Side-chain preferences of a nanobody against a bacterial HicB-like antitoxin

The starting design was a 122-residue nanobody directed against a bacterial protein containing a HicB-like antitoxin domain. It sat across the target's strands and adjoining loops, mainly through CDR2 and CDR3, with support from CDR1 and the framework. The structures and binding effects described here are plausible, but all were computed and none was measured.

Target sequence: MARILVIIEKGENSYGAYSPDVPGCVAVGDTREEVEQLMKEALQEHLQMMREENLPLPQSQTEAEYMDIPLSA

Starting nanobody: QVQLVESGGGMVQPGGSLRLSCAASGFTVDDYLMSWVRRAPGKGPEWVSTILAGDDLAYYADSVKGRFTISRDNAKNTLYLQMNSLKPEDTALYYCARSDRGSAILGSLDYWGQGTQVTVSS

Predicted structure:
């Protein structure tokens, strides 16, 4: 089992997903749940192909964090 | 019949700009994930950018982010790549490609154009 950071973005008409550590693996869906599932399937296929070709799996090199930023009132 | 025809490549000095076009026929570009992929001499294919079906969200390889912009014109059924601040490392044959619904990994691209050459040299 591999842990891959996935970023989900809301567009005007859809949701998009990508991963900073797995370039070119992208999905689009009509709902957040759909795009999450499509991205999971795309990543599974990509990573399985890498294993079958004896290529190293992507390293988790990216983190995401929400930060609380004080603003003047 | 599905066809993709790239154009707009050429020779440009470092720091210059080019706009690539990809004219599509046999399908509506807005219905698919559309990508630019490039192949430098002696190297395998490298993903450059993807624009989402039915939306204006787009994603870019780190090496081109902030310099390249993917877009489409649905009235002309055409995909574009605006390339600014070009570097010698951007020299490659650029292809547009279509992928099936819901994902765009290199193994899922089902149609490719002939490519248009971009050469960046002083």
């Amino acid at each position: 089992m591999a842990r891959i950071l996935v970023i989900i973005e809301k567009g005007e008409n859809s949701y998009g997903a990508y991963s900073p550590d797995v370039p070119g693996c992208v999905a689009v869906g009509d709902t957040r749940e759909e795009v999450e599932q499509l991205m999971k399937e795309a990543l599974q296929e990509h990573l399985q192909m890498m294993r079958e070709e004896n290529l190293p799996l992507p390293q988790s090199q990216t983190e995401a964090e929400y930060m609380d930023i004080p603003l003047s009132a | 019949q599905v066809q993709l025809v790239e154009s707009g490549g050429g020779m440009v000095q470092p720091g210059g700009s080019l706009r690539l076009s990809c004219a599509a026929s046999g399908f509506t570009v807005d219905d698919y994930l559309m990508s630019w992929v490039r192949r430098a001499p002696g190297k395998g294919p490298e993903w450059v950018s993807t624009i989402l079906a039915g939306d204006d969200l787009a994603y870019y390889a780190d090496s081109v982010k902030g310099r390249f912009t993917i877009s489409r014109d649905n009235a002309k059924n055409t995909l574009y790549l605006q390339m600014n601040s070009l570097k010698p490392e951007d020299t490659a044959l650029y292809y547009c490609a279509r992928s099936d619904r819901g994902s765009a990994i290199l193994g899922s691209l089902d149609y490719w154009g002939q490519g248009t050459q971009v050469t960046v040299s002083s």

Residues are numbered sequentially along each chain, without an antibody numbering scheme. Binder Leu33 and Leu52 rested on target Val28, binder Thr50 and Tyr59 on target Val26, and framework Trp47 on target Pro23 and Gly24. CDR2 also met the target loop from Gly11 to Ser14, while the CDR3 backbone paired with the strand carrying both valines.

The first mutant changed Leu33 to Glu, replacing the CDR1 side chain that lay against target Val28. With this swap, the modelled complex seemed far more loosely bound. No reliable binding position emerged, probably because a carboxylate is costly to bury against valine.

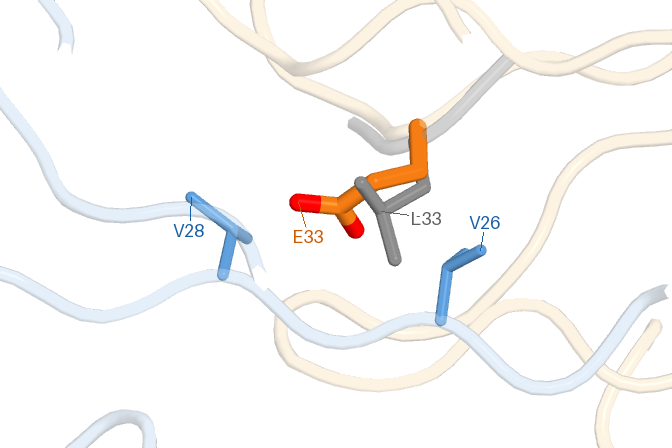
Leu33 to Glu near target Val26 and Val28, with the old side chain gray, the new one orange and target residues blue. Throughout, dashed lines are the polar contacts of just the one model drawn; the text goes by what most predictions agree on, which may be fewer bonds.

In CDR2, Leu52 to Val shortened another side chain touching target Val28. The prediction placed this mutant ahead of the starting design, making it the best design so far. Valine kept the contact, and its compact, branched shape may have fitted the space more comfortably.

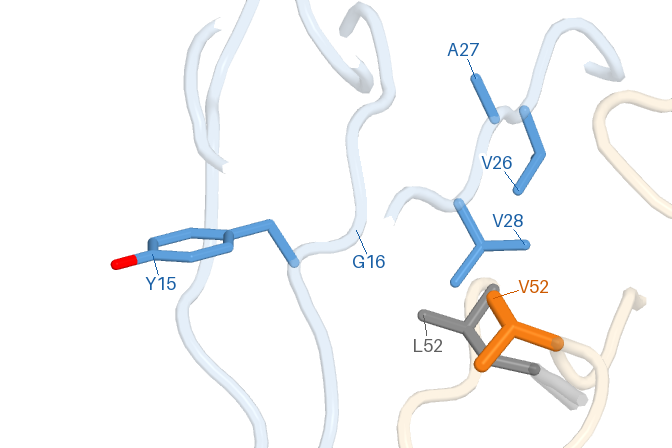
Leu52 to Val, with target Tyr15, Gly16 and Val26 to Val28.

Asp55 to Lys reversed a charge in CDR2, where the aspartate touched target Gly11 and hydrogen-bonded to the Ser14 side chain and the backbone of Glu12, Asn13 and Ser14. When lysine was introduced, predicted binding was greatly weakened. The nanobody could not be placed with confidence. A carboxylate can accept hydrogen bonds from a loop's backbone amides, and lysine's inability to do so was the likely cause.

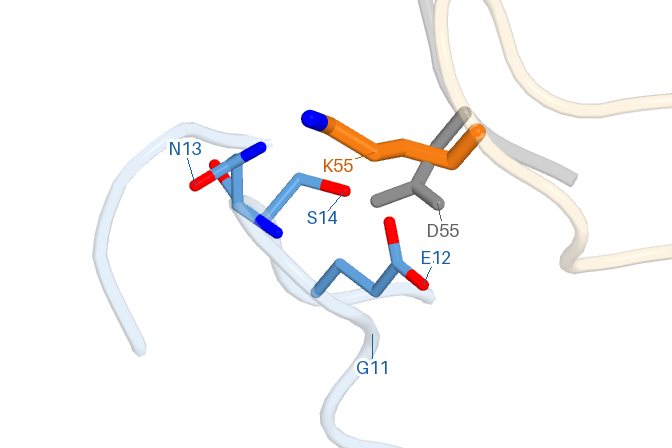
Asp55 to Lys beside target Gly11, Glu12, Asn13 and Ser14.

Leu33 to Phe was paired with Asp55 to Leu, altering the contacts with target Val26 and Val28 and with the Gly11 to Ser14 loop, respectively. The pair was predicted to be a severe setback and gave no dependable arrangement of the complex. Leucine could not supply the aspartate's hydrogen bonds, and phenylalanine may have crowded the valines, but the effects were not separated.

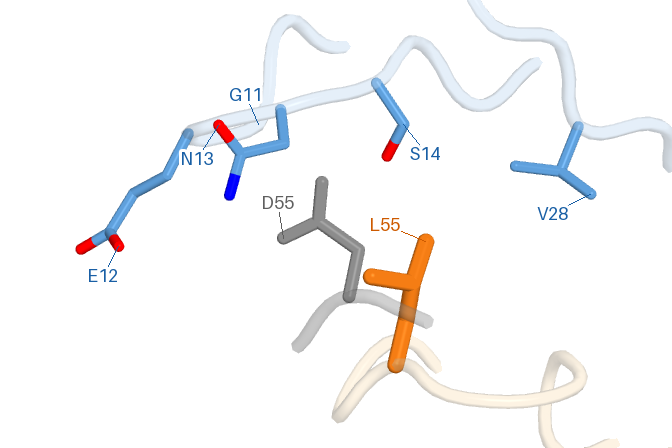
Asp55 to Leu, with target Gly11 to Ser14 and Val28.

The next mutant combined Tyr59 to Glu with Ile105 to Tyr. In CDR2, Tyr59 hydrogen-bonded to target Glu9 and lay against Tyr18 and Val26; in CDR3, Ile105 touched target Cys25, Ala42, Glu45 and His46. This variant lost much of its predicted affinity, and its position on the target was uncertain. Repulsion from target Glu9, or a bulky ring against the helix, could have been responsible.

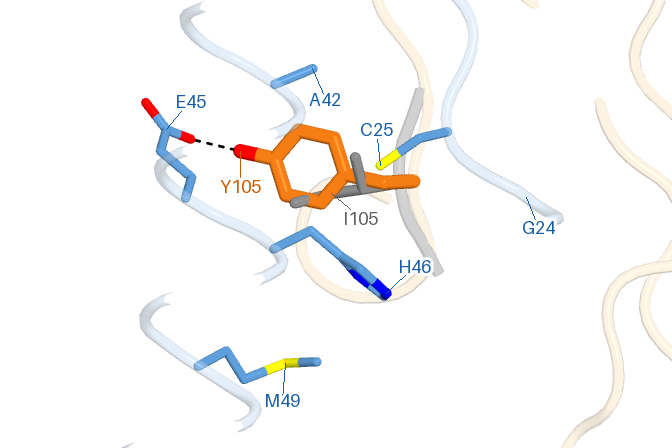
Ile105 to Tyr among target Cys25, Ala42, Glu45 and His46.

Ala53 to Pro altered a CDR2 residue that only grazed target Val28. With proline, the modelled complex seemed more tightly bound, and the swap was carried forward alongside Val52. The ring made fuller contact with target Val28 and may also have stiffened the loop in a suitable shape.

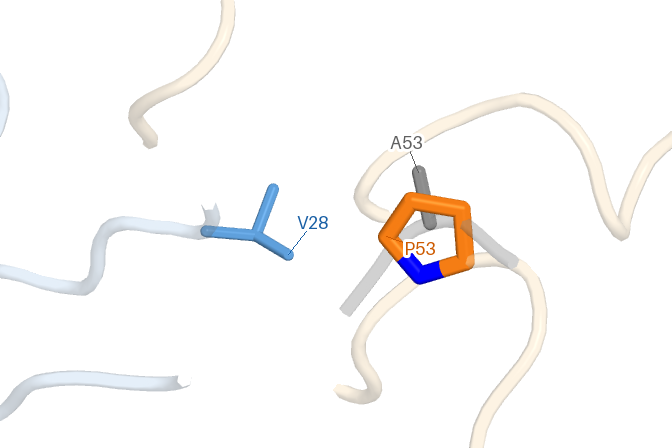
Ala53 to Pro beside target Val28.

Gly102 to Lys added a side chain where CDR3 formed a backbone hydrogen bond with target Val28. If tested, this mutant would be expected to come out level with the best design so far, and it was set aside. Lysine preserved that bond, touched target Leu38 and formed salt bridges with Asp30 and Glu34. Meanwhile, target Glu45 lost its salt bridge to binder Arg101 and gained a hydrogen bond from binder Ser108, an exchange that perhaps offset the benefit.

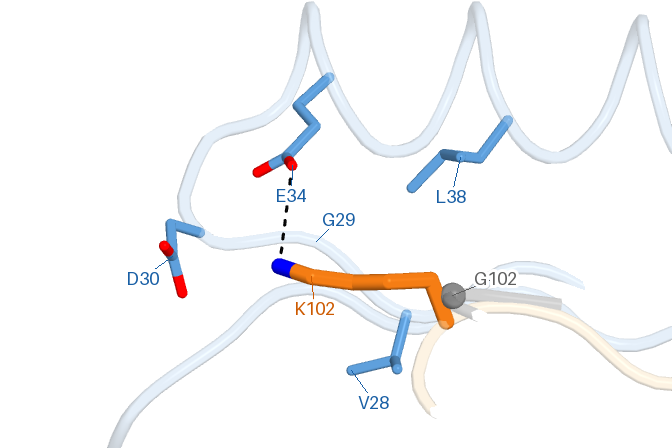
Gly102 to Lys, with target Val28, Asp30, Glu34 and Leu38.

Tyr59 to Thr removed the side chain that hydrogen-bonded to target Glu9 and covered Gly16, Tyr18 and Val26. Once threonine was introduced, computed binding fell sharply, leaving no trustworthy placement. Threonine was probably too short to span these strands and reach the glutamate.

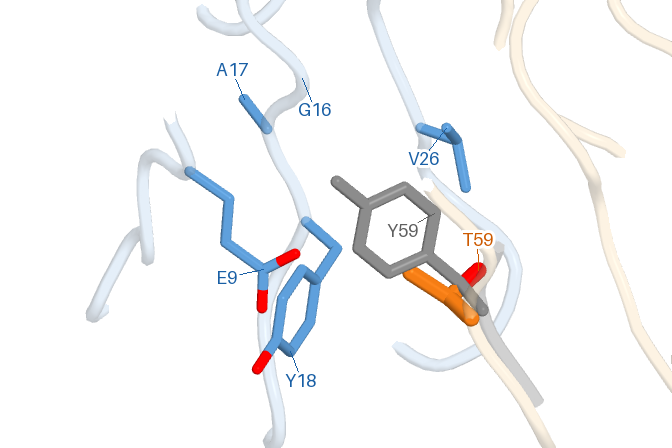
Tyr59 to Thr, with target Glu9, Gly16, Tyr18 and Val26.

Ser108 to Arg lengthened a CDR3 residue that just brushed target Glu45. The prediction suggested a wash. Arginine lay against that glutamate and formed a salt bridge, but binder Arg101 lost its own bridge there, so one arginine apparently just replaced the other.

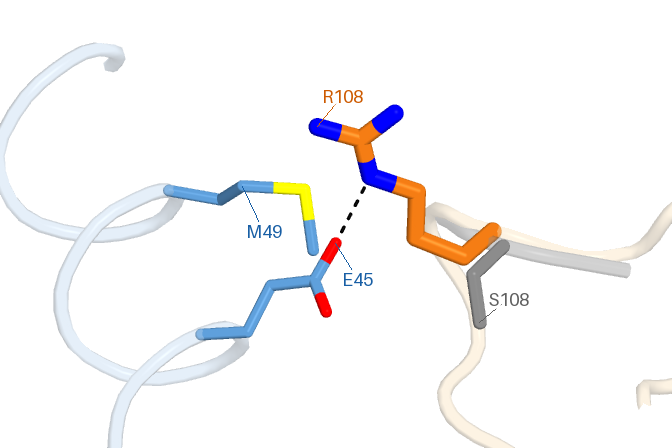
Ser108 to Arg near target Glu45 and Met49.

Val52 to Leu restored the original residue against target Val28, together with Leu106 to Ile at a CDR3 position scarcely reaching target Gly24. This variant suffered a large loss of predicted affinity. Leu52 still met target Val28, Ile106 had no stable contact, and binder Tyr59 no longer touched target Gly16. The direction agreed with the earlier preference for valine, although Ile106 may have contributed.

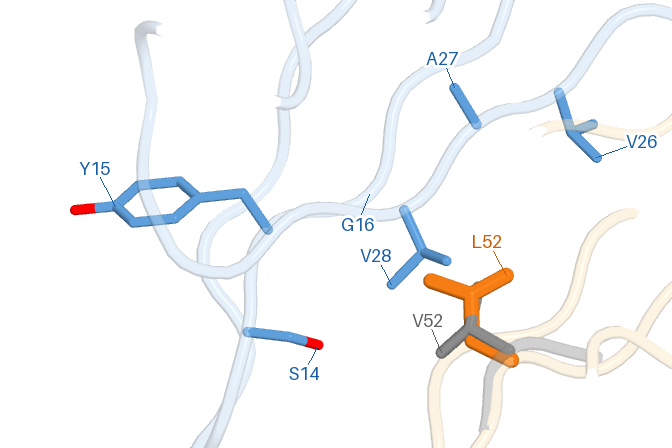
Val52 to Leu, with target Ser14 to Gly16 and Val26 to Val28.

Ile105 to Ser and Gly107 to Tyr were made together in CDR3. The isoleucine lay between target Cys25 and the helix residues Ala42, Glu45 and His46, while the glycine hardly reached target Met49. With both swaps, the modelled complex seemed about as tightly bound as before. Ser105 touched and hydrogen-bonded to target His46, and Tyr107 rested on His46, Met49 and Met50, possibly compensating for the lost isoleucine contacts.

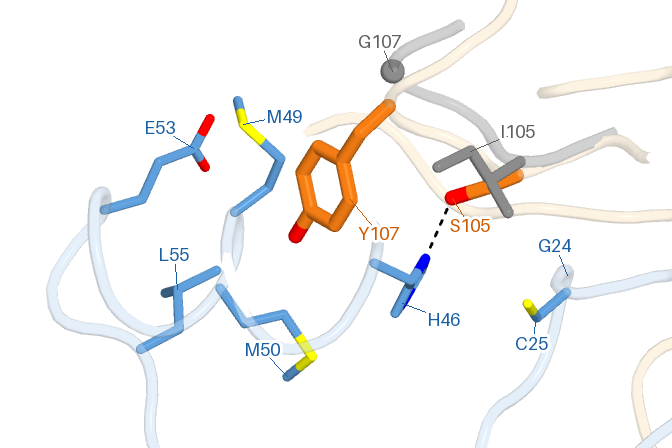
Ile105 to Ser and Gly107 to Tyr, with target Cys25, His46, Met49 and Met50.

Gly54 to His changed a CDR2 residue whose backbone hydrogen-bonded to target Asn13. This mutant was expected to finish level with the best design so far. The bond persisted and the ring found no partner, suggesting that it pointed away from the target. Binder Ile105 lost contact with target Ala42 at no evident cost.

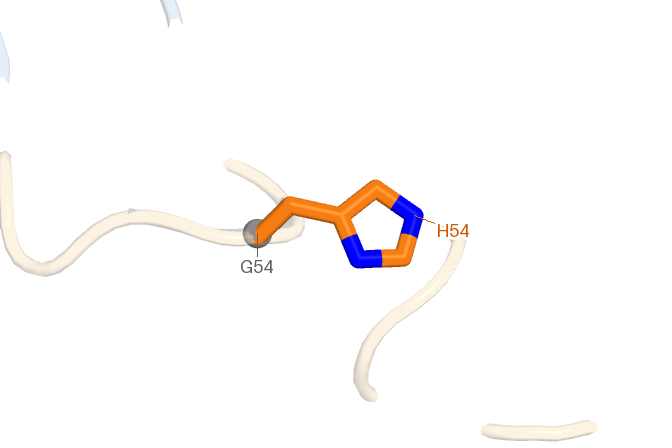
Gly54 to His, with no target residue close enough to be drawn.

Leu57 to Arg, at a CDR2 contact with target Glu9 and Gly11, was combined with Gly102 to Phe, at the backbone link to target Val28. When both were introduced, predicted binding was much weaker. Arg57 retained only the Glu9 contact, while Phe102 kept its backbone bond and reached target Leu38. Binder Asp55 lost its hold on target Gly11 and the backbone of Asn13 and Ser14, so the nearby arginine may have disturbed it, though neither swap was examined alone.

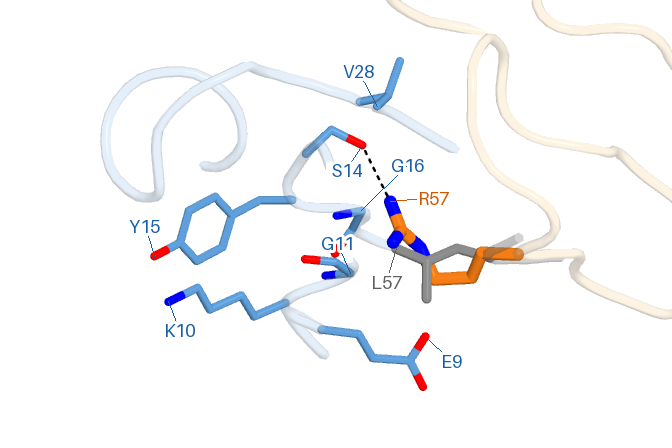
Leu57 to Arg, with target Glu9 to Gly11 and Ser14 to Gly16.

Ser103 to Arg and Gly107 to Pro replaced CDR3 residues that touched target Ala27 and skimmed Met49, respectively. The combination was computed to be a setback, despite new contacts. Arg103 formed salt bridges with target Asp30 and Glu34, and Pro107 met target Gly24, Cys25 and His46. However, the backbone bond to target Val28 moved from binder position 102 to 103, and that to target Val26 from 104 to 105. This slip in strand pairing may have cost more than the additions returned.

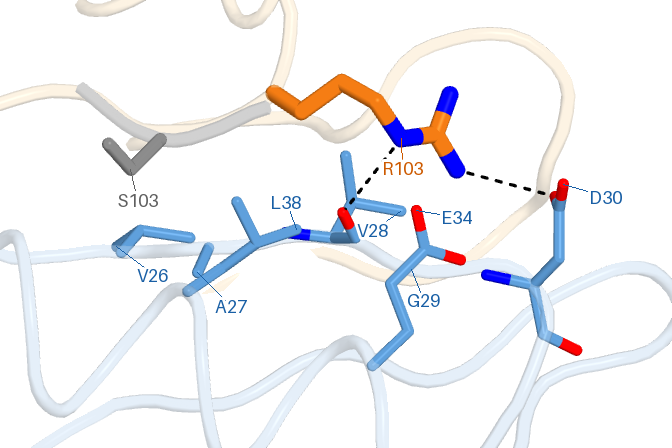
Ser103 to Arg, with target Val26, Val28, Asp30 and Glu34.

Thr50 to Ile enlarged a CDR2 side chain resting on target Val26. The variant's predicted affinity dropped steeply. Isoleucine kept the contact, but binder Tyr59 parted from target Gly16, and binder Ile105 from target Ala42. Extra bulk may have shifted the nanobody, although these small changes did not explain so large a loss.

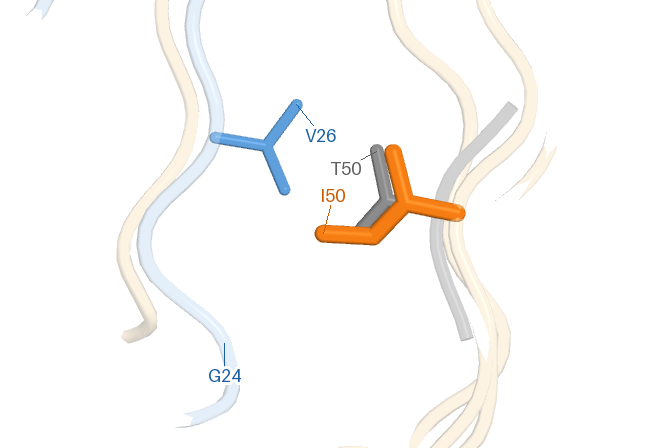
Thr50 to Ile near target Gly24 and Val26.

Leu33 to Pro and Gly102 to Ala both altered partners of target Val28, which the former met by its side chain and the latter by its backbone. With this pair, the modelled complex seemed much looser. Ala102 kept the hydrogen bond, whereas Pro33 made only marginal contact. Lost hydrophobic cover or a distorted CDR1 was a plausible cause, though alanine's share was unknown.

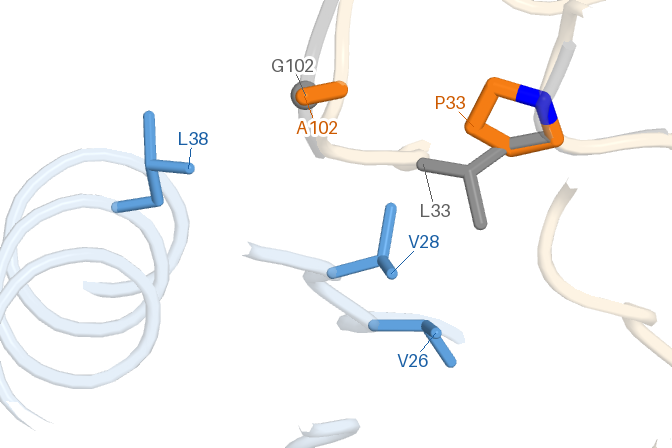
Gly102 to Ala and Leu33 to Pro, with target Val26, Val28 and Leu38.

Gly102 to Lys returned with Ser103 to Ile, at the positions contacting target Val28 and Ala27, respectively. This mutant was predicted to come out ahead of the best design so far, and both swaps were kept. Lys102 repeated its earlier contacts, Ile103 nestled against target Leu38 and Ala42, and binder Arg101 retained its salt bridge. Since lysine alone had made little difference, the gain probably came from isoleucine's hydrophobic fit to the helix, by itself or in concert with lysine.

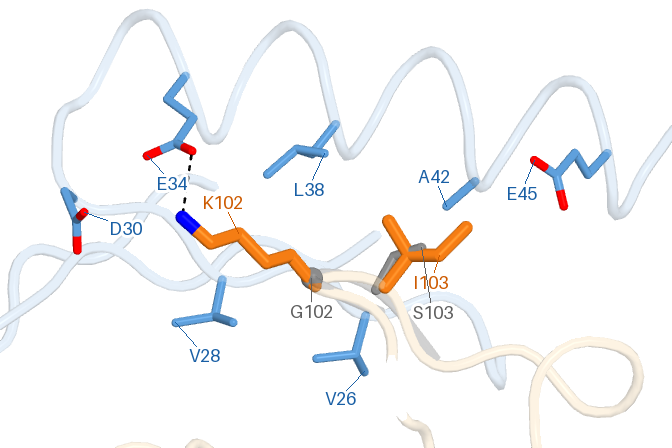
Gly102 to Lys and Ser103 to Ile, with target Val28, Asp30, Glu34, Leu38 and Ala42.

Asp55 to Asn removed the charge, but kept the size, of the residue hydrogen-bonded to the target loop at Glu12 to Ser14. When asparagine was introduced, predicted binding weakened. It still touched target Gly11 and hydrogen-bonded to Ser14, and binder Lys102 gained contact with target Val28, but the bonds from position 55 to the loop backbone disappeared. As with lysine and leucine here, the likely problem was the missing carboxylate.

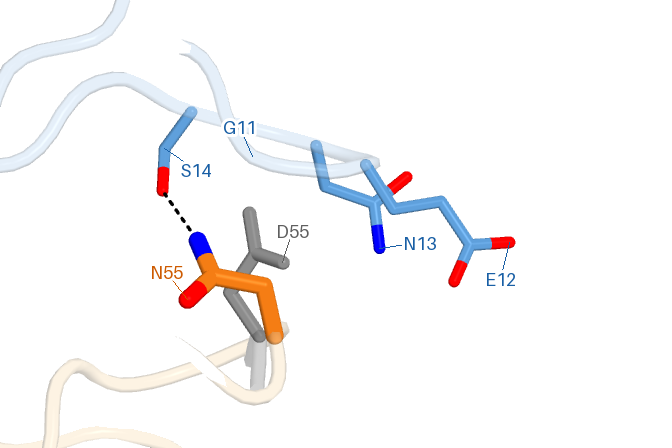
Asp55 to Asn beside target Gly11, Glu12, Asn13 and Ser14.

The best design overall carried Leu52 to Val, Ala53 to Pro, Gly102 to Lys and Ser103 to Ile. It was predicted to bind far better than the start, with a confidently modelled interface.

Final nanobody: QVQLVESGGGMVQPGGSLRLSCAASGFTVDDYLMSWVRRAPGKGPEWVSTIVPGDDLAYYADSVKGRFTISRDNAKNTLYLQMNSLKPEDTALYYCARSDRKIAILGSLDYWGQGTQVTVSS

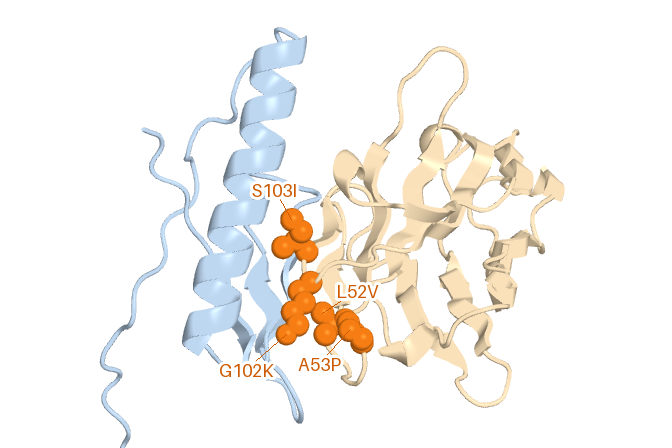
The final complex, with the target pale blue, the binder pale orange and side chains differing from the start as orange spheres.

Taken together, the predictions favored a binder that covered target Val26 and Val28 with closely fitted side chains: Leu33, Thr50, Val52 and Pro53. They also favored a carboxylate at binder position 55 for the target's Gly11 to Ser14 loop, and tyrosine at 59 to span the strands and reach target Glu9. In CDR3, the preferred arrangement paired the backbone of positions 102 and 104 with the target strand and set hydrophobic Ile103 against the helix, with Arg101 and Lys102 facing acidic residues. Binder positions 54 and 108, and 105 and 107 when changed together, appeared more tolerant. The predictions argued against negative charge at 33, extra bulk at 50 or 52, and replacement of Asp55 or Tyr59, and they did not reward salt bridges gained at the expense of an existing bridge or of the strand pairing.